Designing a minibinder for Gem-associated protein 7

A tryptophan sat on the helical side of the binding site on this target, Gem-associated protein 7 from Mucorales, while strands and loops supplied the rest of the surface. An 86-residue helical minibinder was modelled against it. All the structures and binding outcomes here were computed, and none was measured.

Target sequence: MSDAEEKLRDRYLQLWLSTIKESPTATFQLHGGITVQGKLRATDSENNRFRVDRLESPMGTYDRAVIRGTDINVIEWDV

Starting binder: SINLEEKIKKVESMSVEELIELADKLAEEVEKLKSKKDKKRAEYILGIIAQSLIMLKKEKNEEIKKKYKELIKKAMKKLLEIIEND

Computed backbone of the complex, before any changes:
Amino acid sequence: MSDAEEKLRDRYLQLWLSTIKESPTATFQLHGGITVQGKLRATDSENNRFRVDRLESPMGTYDRAVIRGTDINVIEWDV
Amino acid sequence: SINLEEKIKKVESMSVEELIELADKLAEEVEKLKSKKDKKRAEYILGIIAQSLIMLKKEKNEEIKKKYKELIKKAMKKLLEIIEND
């Protein structure tokens, strides 16, 4: 692949790990039109599961939740 | 830079590979930042851009691809603002 892609992959791991330590607020647009928001604490290496704290949803607030990647259409971040 | 600003305006028409190259150029500018506060903020935004590019690369749905490109464009605009105001 391109040299730029390889450089970004190396920087990605370091940058993303650093970003997760800040517990960024993520908004998850889920299938079915449901939107939930929470503090991202962890994800696995394949982004199949997202561990979030203080998940706010139309059904209520949950202290800890796991969102499956297959349920997600879009993840939005505050920048 | 005028070059970076013009490329960011065209994010919607860029391939994933072109977006990765643009992100790499922005990362090079972030390394040059003098303010530690600005650098930390910029690196945070770069992390968001990188994650969004990964999601974009594996996405097959064109409507969702557009949404990720919109998110990337907004993040790159904010990043350039920090770079230019350092």

That tryptophan, target Trp16, touched Gln51 of the binder's helix 3, which also ran past target Tyr12, Leu15 and Thr19. Binder helix 2 met target Ala4, Leu8 and Arg11, and binder helix 4 lay along the target strand from Asn73 to Glu76. Every substitution below was made in the binder, and each candidate was compared with its parent, the best design up to that point.

1. E31R with Q51Y was predicted to bind more weakly. In helix 3, Tyr51 kept glutamine's contact with target Trp16 and also reached Ile75 and Trp77. However, Arg31 in helix 2 put a positive charge near target Arg11, where glutamate had made no lasting contact, and binder Tyr68 lost its hydrogen bond to the backbone of target Ile75. Those costs may have outweighed the extra packing.

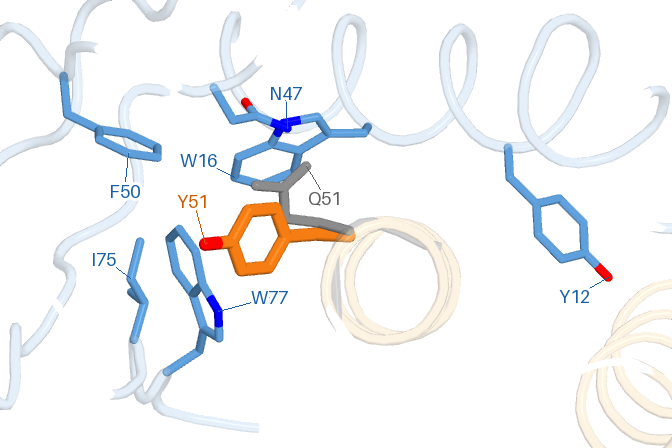
Q51Y near target Trp16, Ile75 and Trp77, with the old side chain gray, the new one orange and target residues blue. Throughout, dashed lines are the polar contacts of just the one model drawn; the text counts only contacts that most of the models share.

2. A50D, Q51I and L71K together greatly reduced predicted binding. In the parent, these positions had rested against target Tyr12, Trp16 and Glu76, respectively. The candidate could not be placed reliably, so its contacts were unknown. Burying an aspartate where a small alanine had met an aromatic ring was one plausible cost.

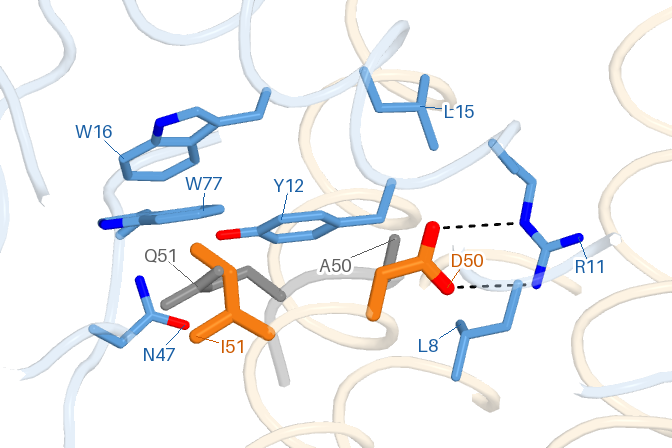
Q51I and A50D among target Arg11, Tyr12, Leu15 and Trp16.

3. With E28Q, E43D and A75G, predicted binding was reduced. Position 28 in helix 2 had no persistent target contact either way. Position 43 in helix 3 went from grazing target Leu15 and Thr19 to grazing Arg11, and position 75 lost a faint touch on target Val79. These contacts explained little, although glycine may have destabilized helix 4.

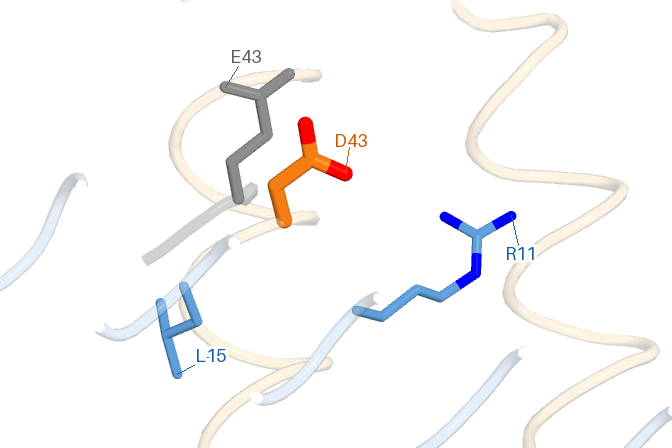
E43D beside target Arg11 and Leu15.

4. The candidate carrying K40Y and L71N was predicted to bind more weakly. Tyr40 in helix 3 replaced a salt bridge to target Glu22 with a hydrogen bond and packing. In helix 4, Leu71 had leaned on target Glu76, whereas Asn71 only skimmed that strand. Either the lost charge pair or the looser fit could have been responsible.

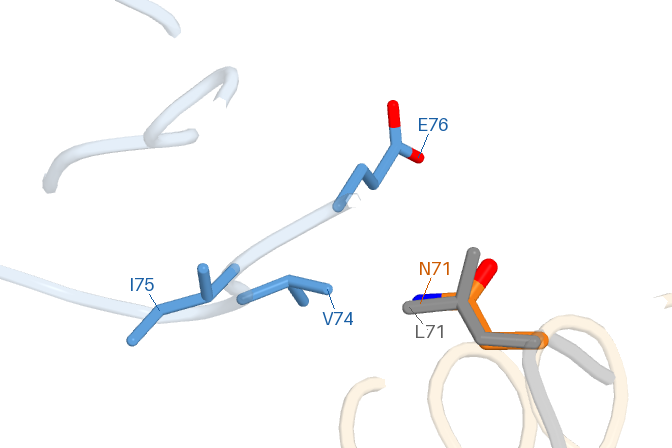
L71N opposite target Val74, Ile75 and Glu76.

5. K58A plus Y68A sharply reduced predicted binding, and no dependable complex emerged. Lys58 in helix 3 had hydrogen-bonded to the backbone of target Glu46. Tyr68 in helix 4 had done the same with target Ile75 while covering Val74. An alanine side chain could make neither bond, so the pair probably removed useful anchors.

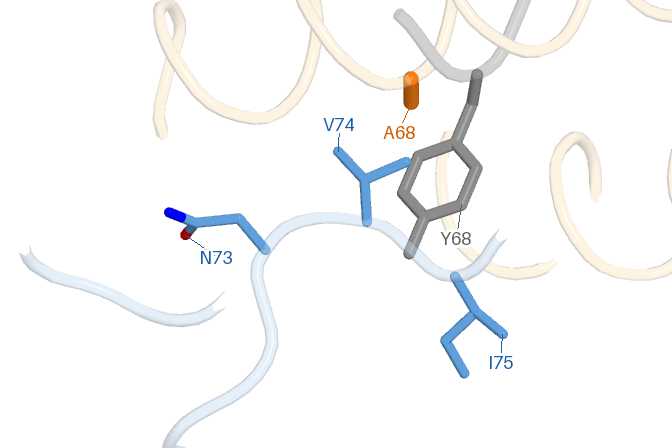
Y68A next to target Asn73, Val74 and Ile75.

6. Predicted binding was also greatly reduced by K58I with K67F. The binder's position became uncertain, leaving only the parent's contacts to reason from. Isoleucine could not replace Lys58's hydrogen bond to the target Glu46 backbone, and a rigid ring in helix 4 may have fitted poorly where flexible Lys67 had lain against target Val74.

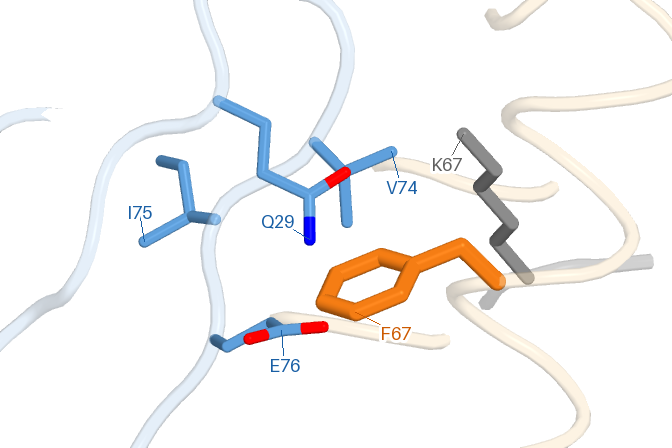
K67F overlaid on the parent's pose, near target Gln29, Val74 and Glu76.

7. E43F and K67N gave a candidate predicted to bind far more weakly, with no trustworthy placement on the target. Glu43 had only brushed target Leu15 and Thr19, so little contact was there to lose. Phenylalanine may have crowded that spot, or the short, polar Asn67 may have lacked the hydrocarbon length that lysine had offered target Val74.

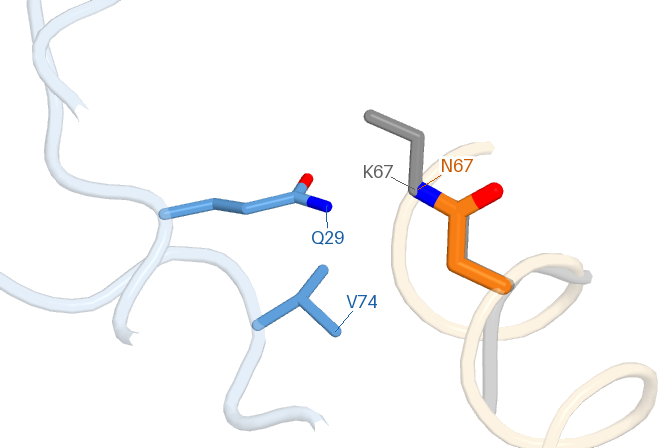
K67N superimposed on the parent's pose, beside target Gln29 and Val74.

8. Combining D24E with K58E strongly reduced predicted binding and left the binding geometry unresolved. Asp24 in helix 2 had formed a salt bridge with target Arg11, and glutamate kept that charge on a longer chain. K58E looked the harsher change, since it removed a hydrogen-bond donor and placed an acid where the binder had approached target Glu46.

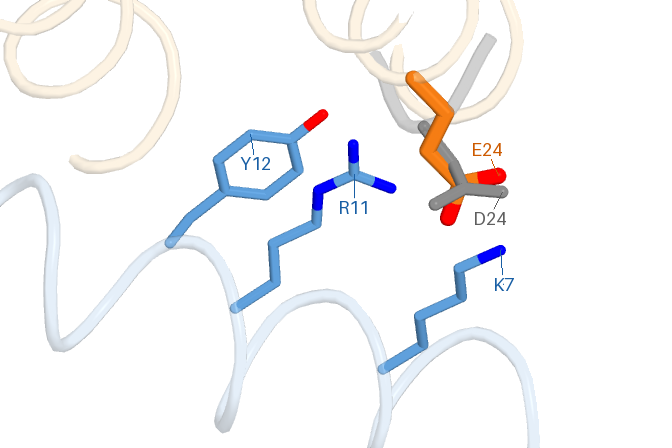
D24E with target Lys7, Arg11 and Tyr12.

9. The D24W and K57H candidate was predicted to bind much more weakly. Both replaced residues had made salt bridges to the target helix, Asp24 with target Arg11 and Lys57, in helix 3, with target Glu5. Tryptophan and a mostly neutral histidine were unlikely to replace those charge pairs, though there was no reliable model to check. The starting design was still the parent.

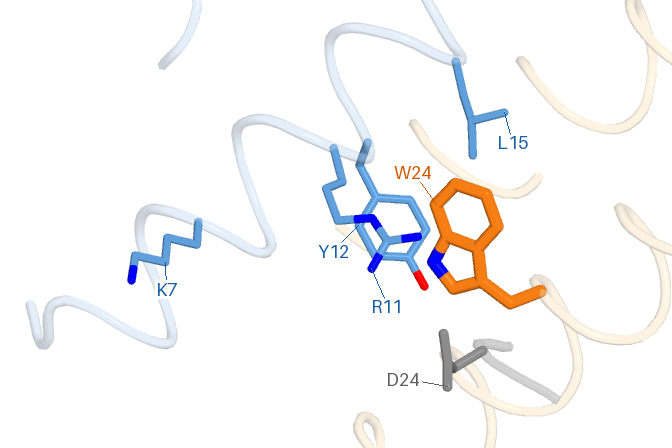
D24W near target Lys7, Arg11, Tyr12 and Leu15.

10. Q51F with L71E improved predicted binding, and both were carried forward. Where glutamine had touched only target Trp16, Phe51 nestled against target Trp16, Phe50, Ile75 and Trp77, a hydrophobic patch well suited to a plain aromatic ring. Glu71 stayed against target Glu76 despite their like charges, making the ring the likelier source of the gain. Binder Met55 and Lys78 also picked up target Asn47 and Val79, respectively. Tyrosine had reached much of this patch in candidate 1, but different companion substitutions prevented a clean comparison.

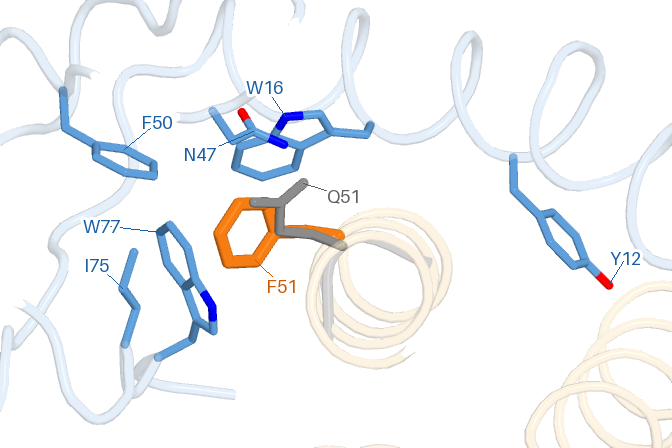
Q51F among target Trp16, Phe50, Ile75 and Trp77.

11. Adding I20V and Y68W produced a design predicted to bind more tightly, which became the parent. In helix 2, the smaller Val20 let go of target Ala4, kept Leu8 and made a backbone hydrogen bond to Tyr12. Trp68 spread over target Val74 and Ile75, and its hydrogen bond went to the backbone of Asn73 instead of Ile75. An indole plausibly suited this strand by combining a broad face with a donor. Binder Ile45 also gained contact with target Val79.

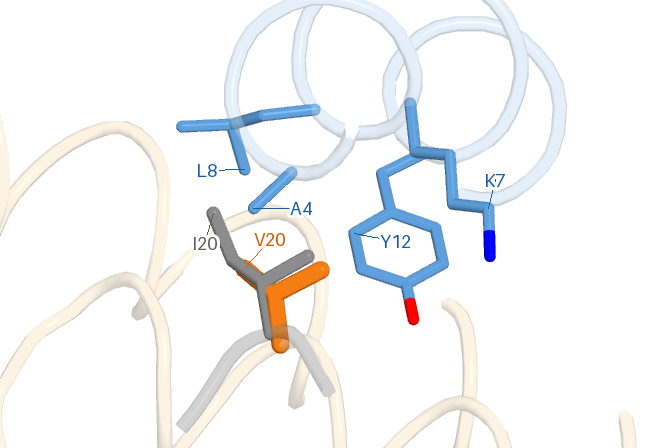
I20V beside target Ala4, Leu8 and Tyr12.

12. Predicted binding was greatly reduced with A27Q and Y44L. Gln27 in helix 2 pressed on target Arg11, which alanine had hardly reached. Tyr44 in helix 3 had covered target Thr19, Glu22 and Pro24, with a backbone hydrogen bond to Thr19, but Leu44 met Val79 instead. Binder Leu53 and Lys78 lost their packing too, suggesting a wider shift that a new salt bridge from binder Lys74 to target Glu76 did not offset.

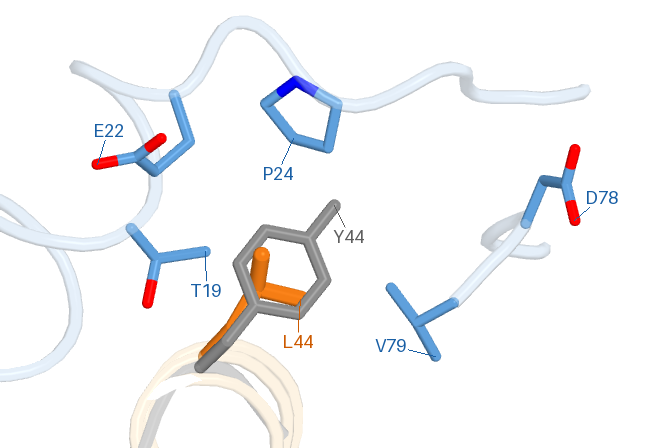
Y44L with target Thr19, Glu22, Pro24 and Val79.

13. I48V together with F51N was predicted to bind far more weakly. Val48 in helix 3 kept target Trp77 and Val79 but no longer reached Thr19. Asn51 hydrogen-bonded to target Asn47 and gave up the whole hydrophobic patch around Trp16. Several hydrogen bonds elsewhere disappeared as well. The vacated patch seemed the main cost, and the new polar contacts were apparently poor compensation.

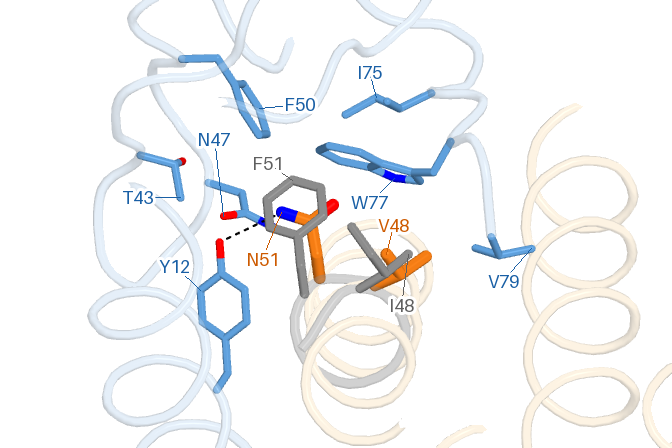
F51N and I48V near target Asn47, Phe50, Trp77 and Val79.

14. K57R with W68F left predicted binding essentially unchanged, and the parent was retained. Arg57 traded the salt bridge to target Glu5 for packing against Glu5 and Leu8, while approaching the like-charged target Arg9. Phe68 kept target Val74 but lost Ile75 and the bond to Asn73. New packing by binder Ile54, Met55 and Lys67 may have balanced those losses.

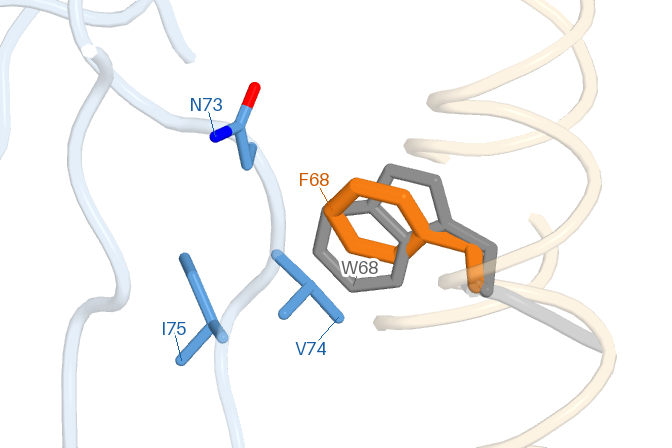
W68F alongside target Asn73, Val74 and Ile75.

15. A23K and L53F severely reduced predicted binding, and no convincing bound arrangement was found. Ala23 in helix 2 and Leu53 in helix 3 had both touched target Tyr12. Enlarging both neighbours of the same ring may have left it too little room.

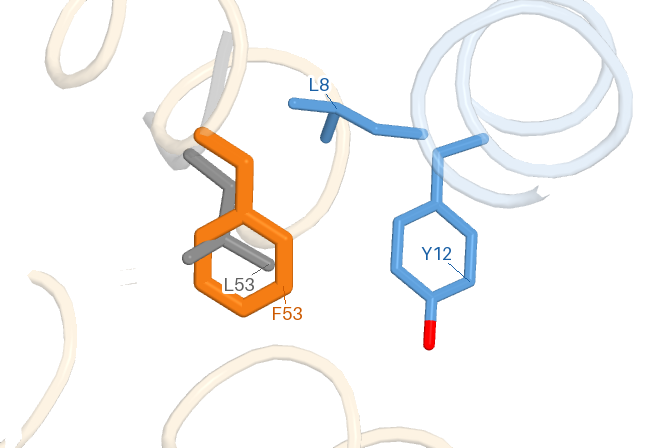
L53F laid over the parent's pose, with target Leu8 and Tyr12.

16. With D24E and W68I, the design was predicted to bind more weakly. Glu24 preserved the salt bridge to target Arg11 and a hydrogen bond to Tyr12, losing a backbone bond but adding packing against Lys7 and Tyr12. Ile68 had lost tryptophan's hydrogen bond and scarcely reached target Val74, and binder Ile64 came away from target Asn73. A looser hold on the strand seemed the better explanation.

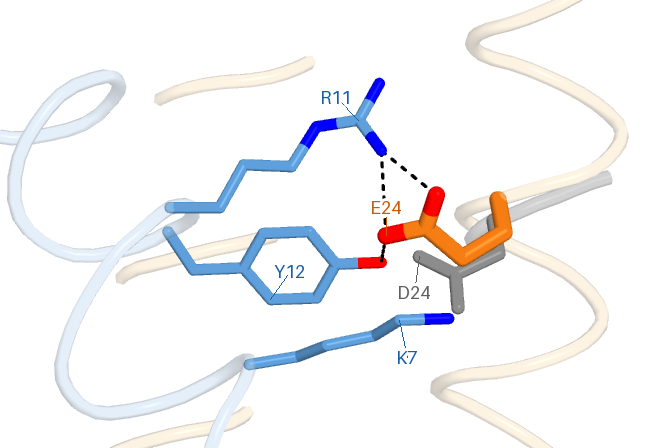
D24E facing target Lys7, Arg11 and Tyr12.

17. E43D, K67L and A75L improved predicted binding, and all three entered the parent. Asp43 formed a salt bridge with target Arg11, where glutamate had only grazed Thr19. Leu67 kept the contact with target Val74, and Leu75 reached target Val79, which alanine had not steadily touched. Matching leucines to these valines probably helped, though no substitution was tested alone. Helix 2 lost contacts with target Tyr12 as binder Phe51 gained one. E43D had also appeared in candidate 3, so it did not guarantee a gain.

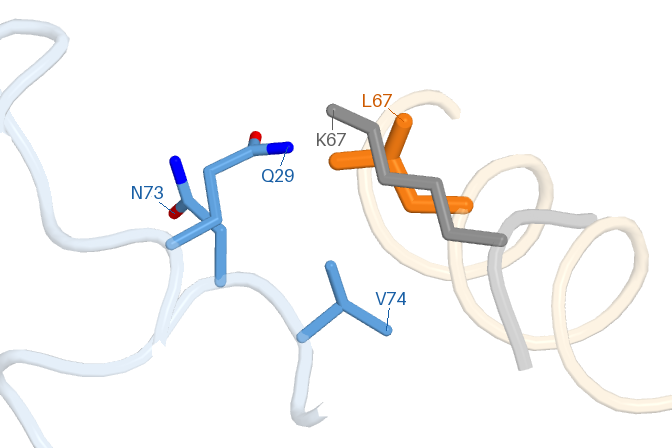
K67L near target Gln29, Asn73 and Val74.

18. I48M plus I54Y was predicted to bind much more weakly, and its position on the target was uncertain. In helix 3, Ile48 had sat against target Trp77 and Ile54 against target Tyr12. A longer, flexible methionine or a bulky tyrosine may have disturbed the close fit to those rings.

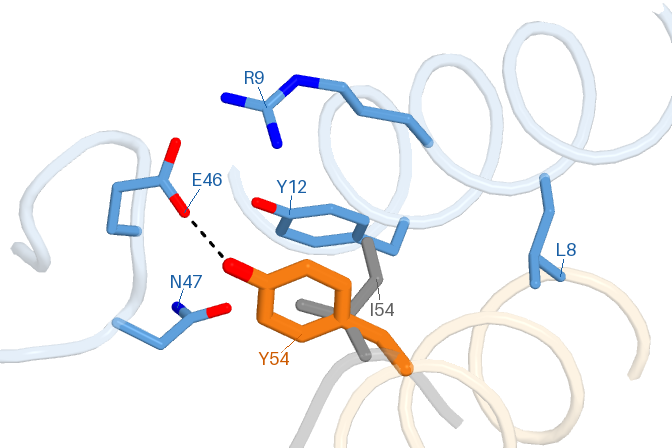
I54Y among target Leu8, Arg9, Tyr12 and Asn47.

19. Y44L with L53I was predicted to bind more tightly, and both were kept. Leu44 held tyrosine's contacts with target Thr19 and Pro24, and Ile53 stayed on target Leu8. The new contacts lay elsewhere: binder Ile54 reached target Leu8, and binder Lys74 hydrogen-bonded to the backbone of target Trp77, perhaps through a small resettling of the helices. In candidate 12, Leu44 had left Thr19 and Pro24, so its effect apparently depended on the surrounding sequence.

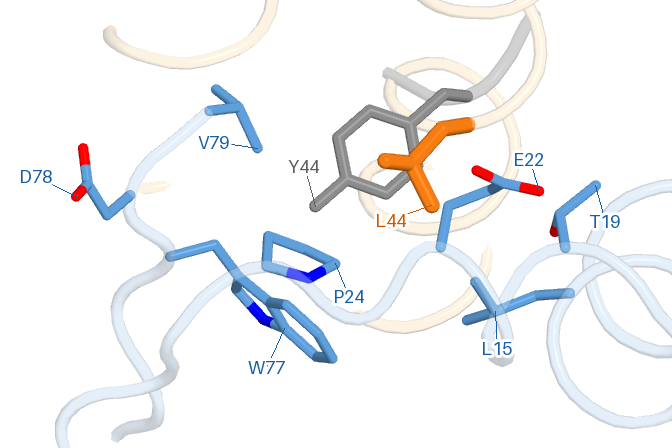
Y44L beside target Thr19, Pro24, Trp77 and Val79.

Candidate 19 was the best design overall and was predicted to bind far more tightly than the start. It carried I20V, E43D, Y44L, Q51F, L53I, K67L, Y68W, L71E and A75L.

Final binder: SINLEEKIKKVESMSVEELVELADKLAEEVEKLKSKKDKKRADLILGIIAFSIIMLKKEKNEEIKKLWKEEIKKLMKKLLEIIEND

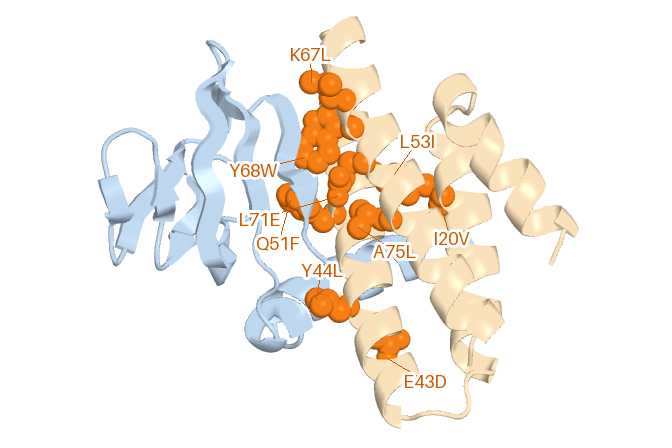
The final complex, with the target pale blue, the binder pale orange and side chains that differ from the start as orange spheres.

Against this target, the predictions favored a largely hydrophobic interface carried by binder helices 3 and 4. At its centre was phenylalanine at binder position 51, touching target Tyr12, Trp16, Phe50, Ile75 and Trp77. Around it they favored a small Ala50 and aliphatic side chains at 48, 53 and 54, along with a residue at 44 that stayed on target Thr19 and Pro24. In helix 4 they favored leucines at 67 and 75, facing target Val74 and Val79, and an aromatic residue at 68, where tryptophan also bonded to the target backbone. Binder Lys58, a donor to the target's Glu46 and Asn47 loop, and binder Asp24 appeared worth keeping, since every candidate that replaced either had reduced predicted binding.

The predictions went against candidates that made binder position 51 small and polar, removed the ring at 68, put charge or bulk at 23, 50, 53 or 54 near target Tyr12, or brought a positive charge close to target Arg11. Because substitutions always came in groups, each of these preferences remained an inference from combinations.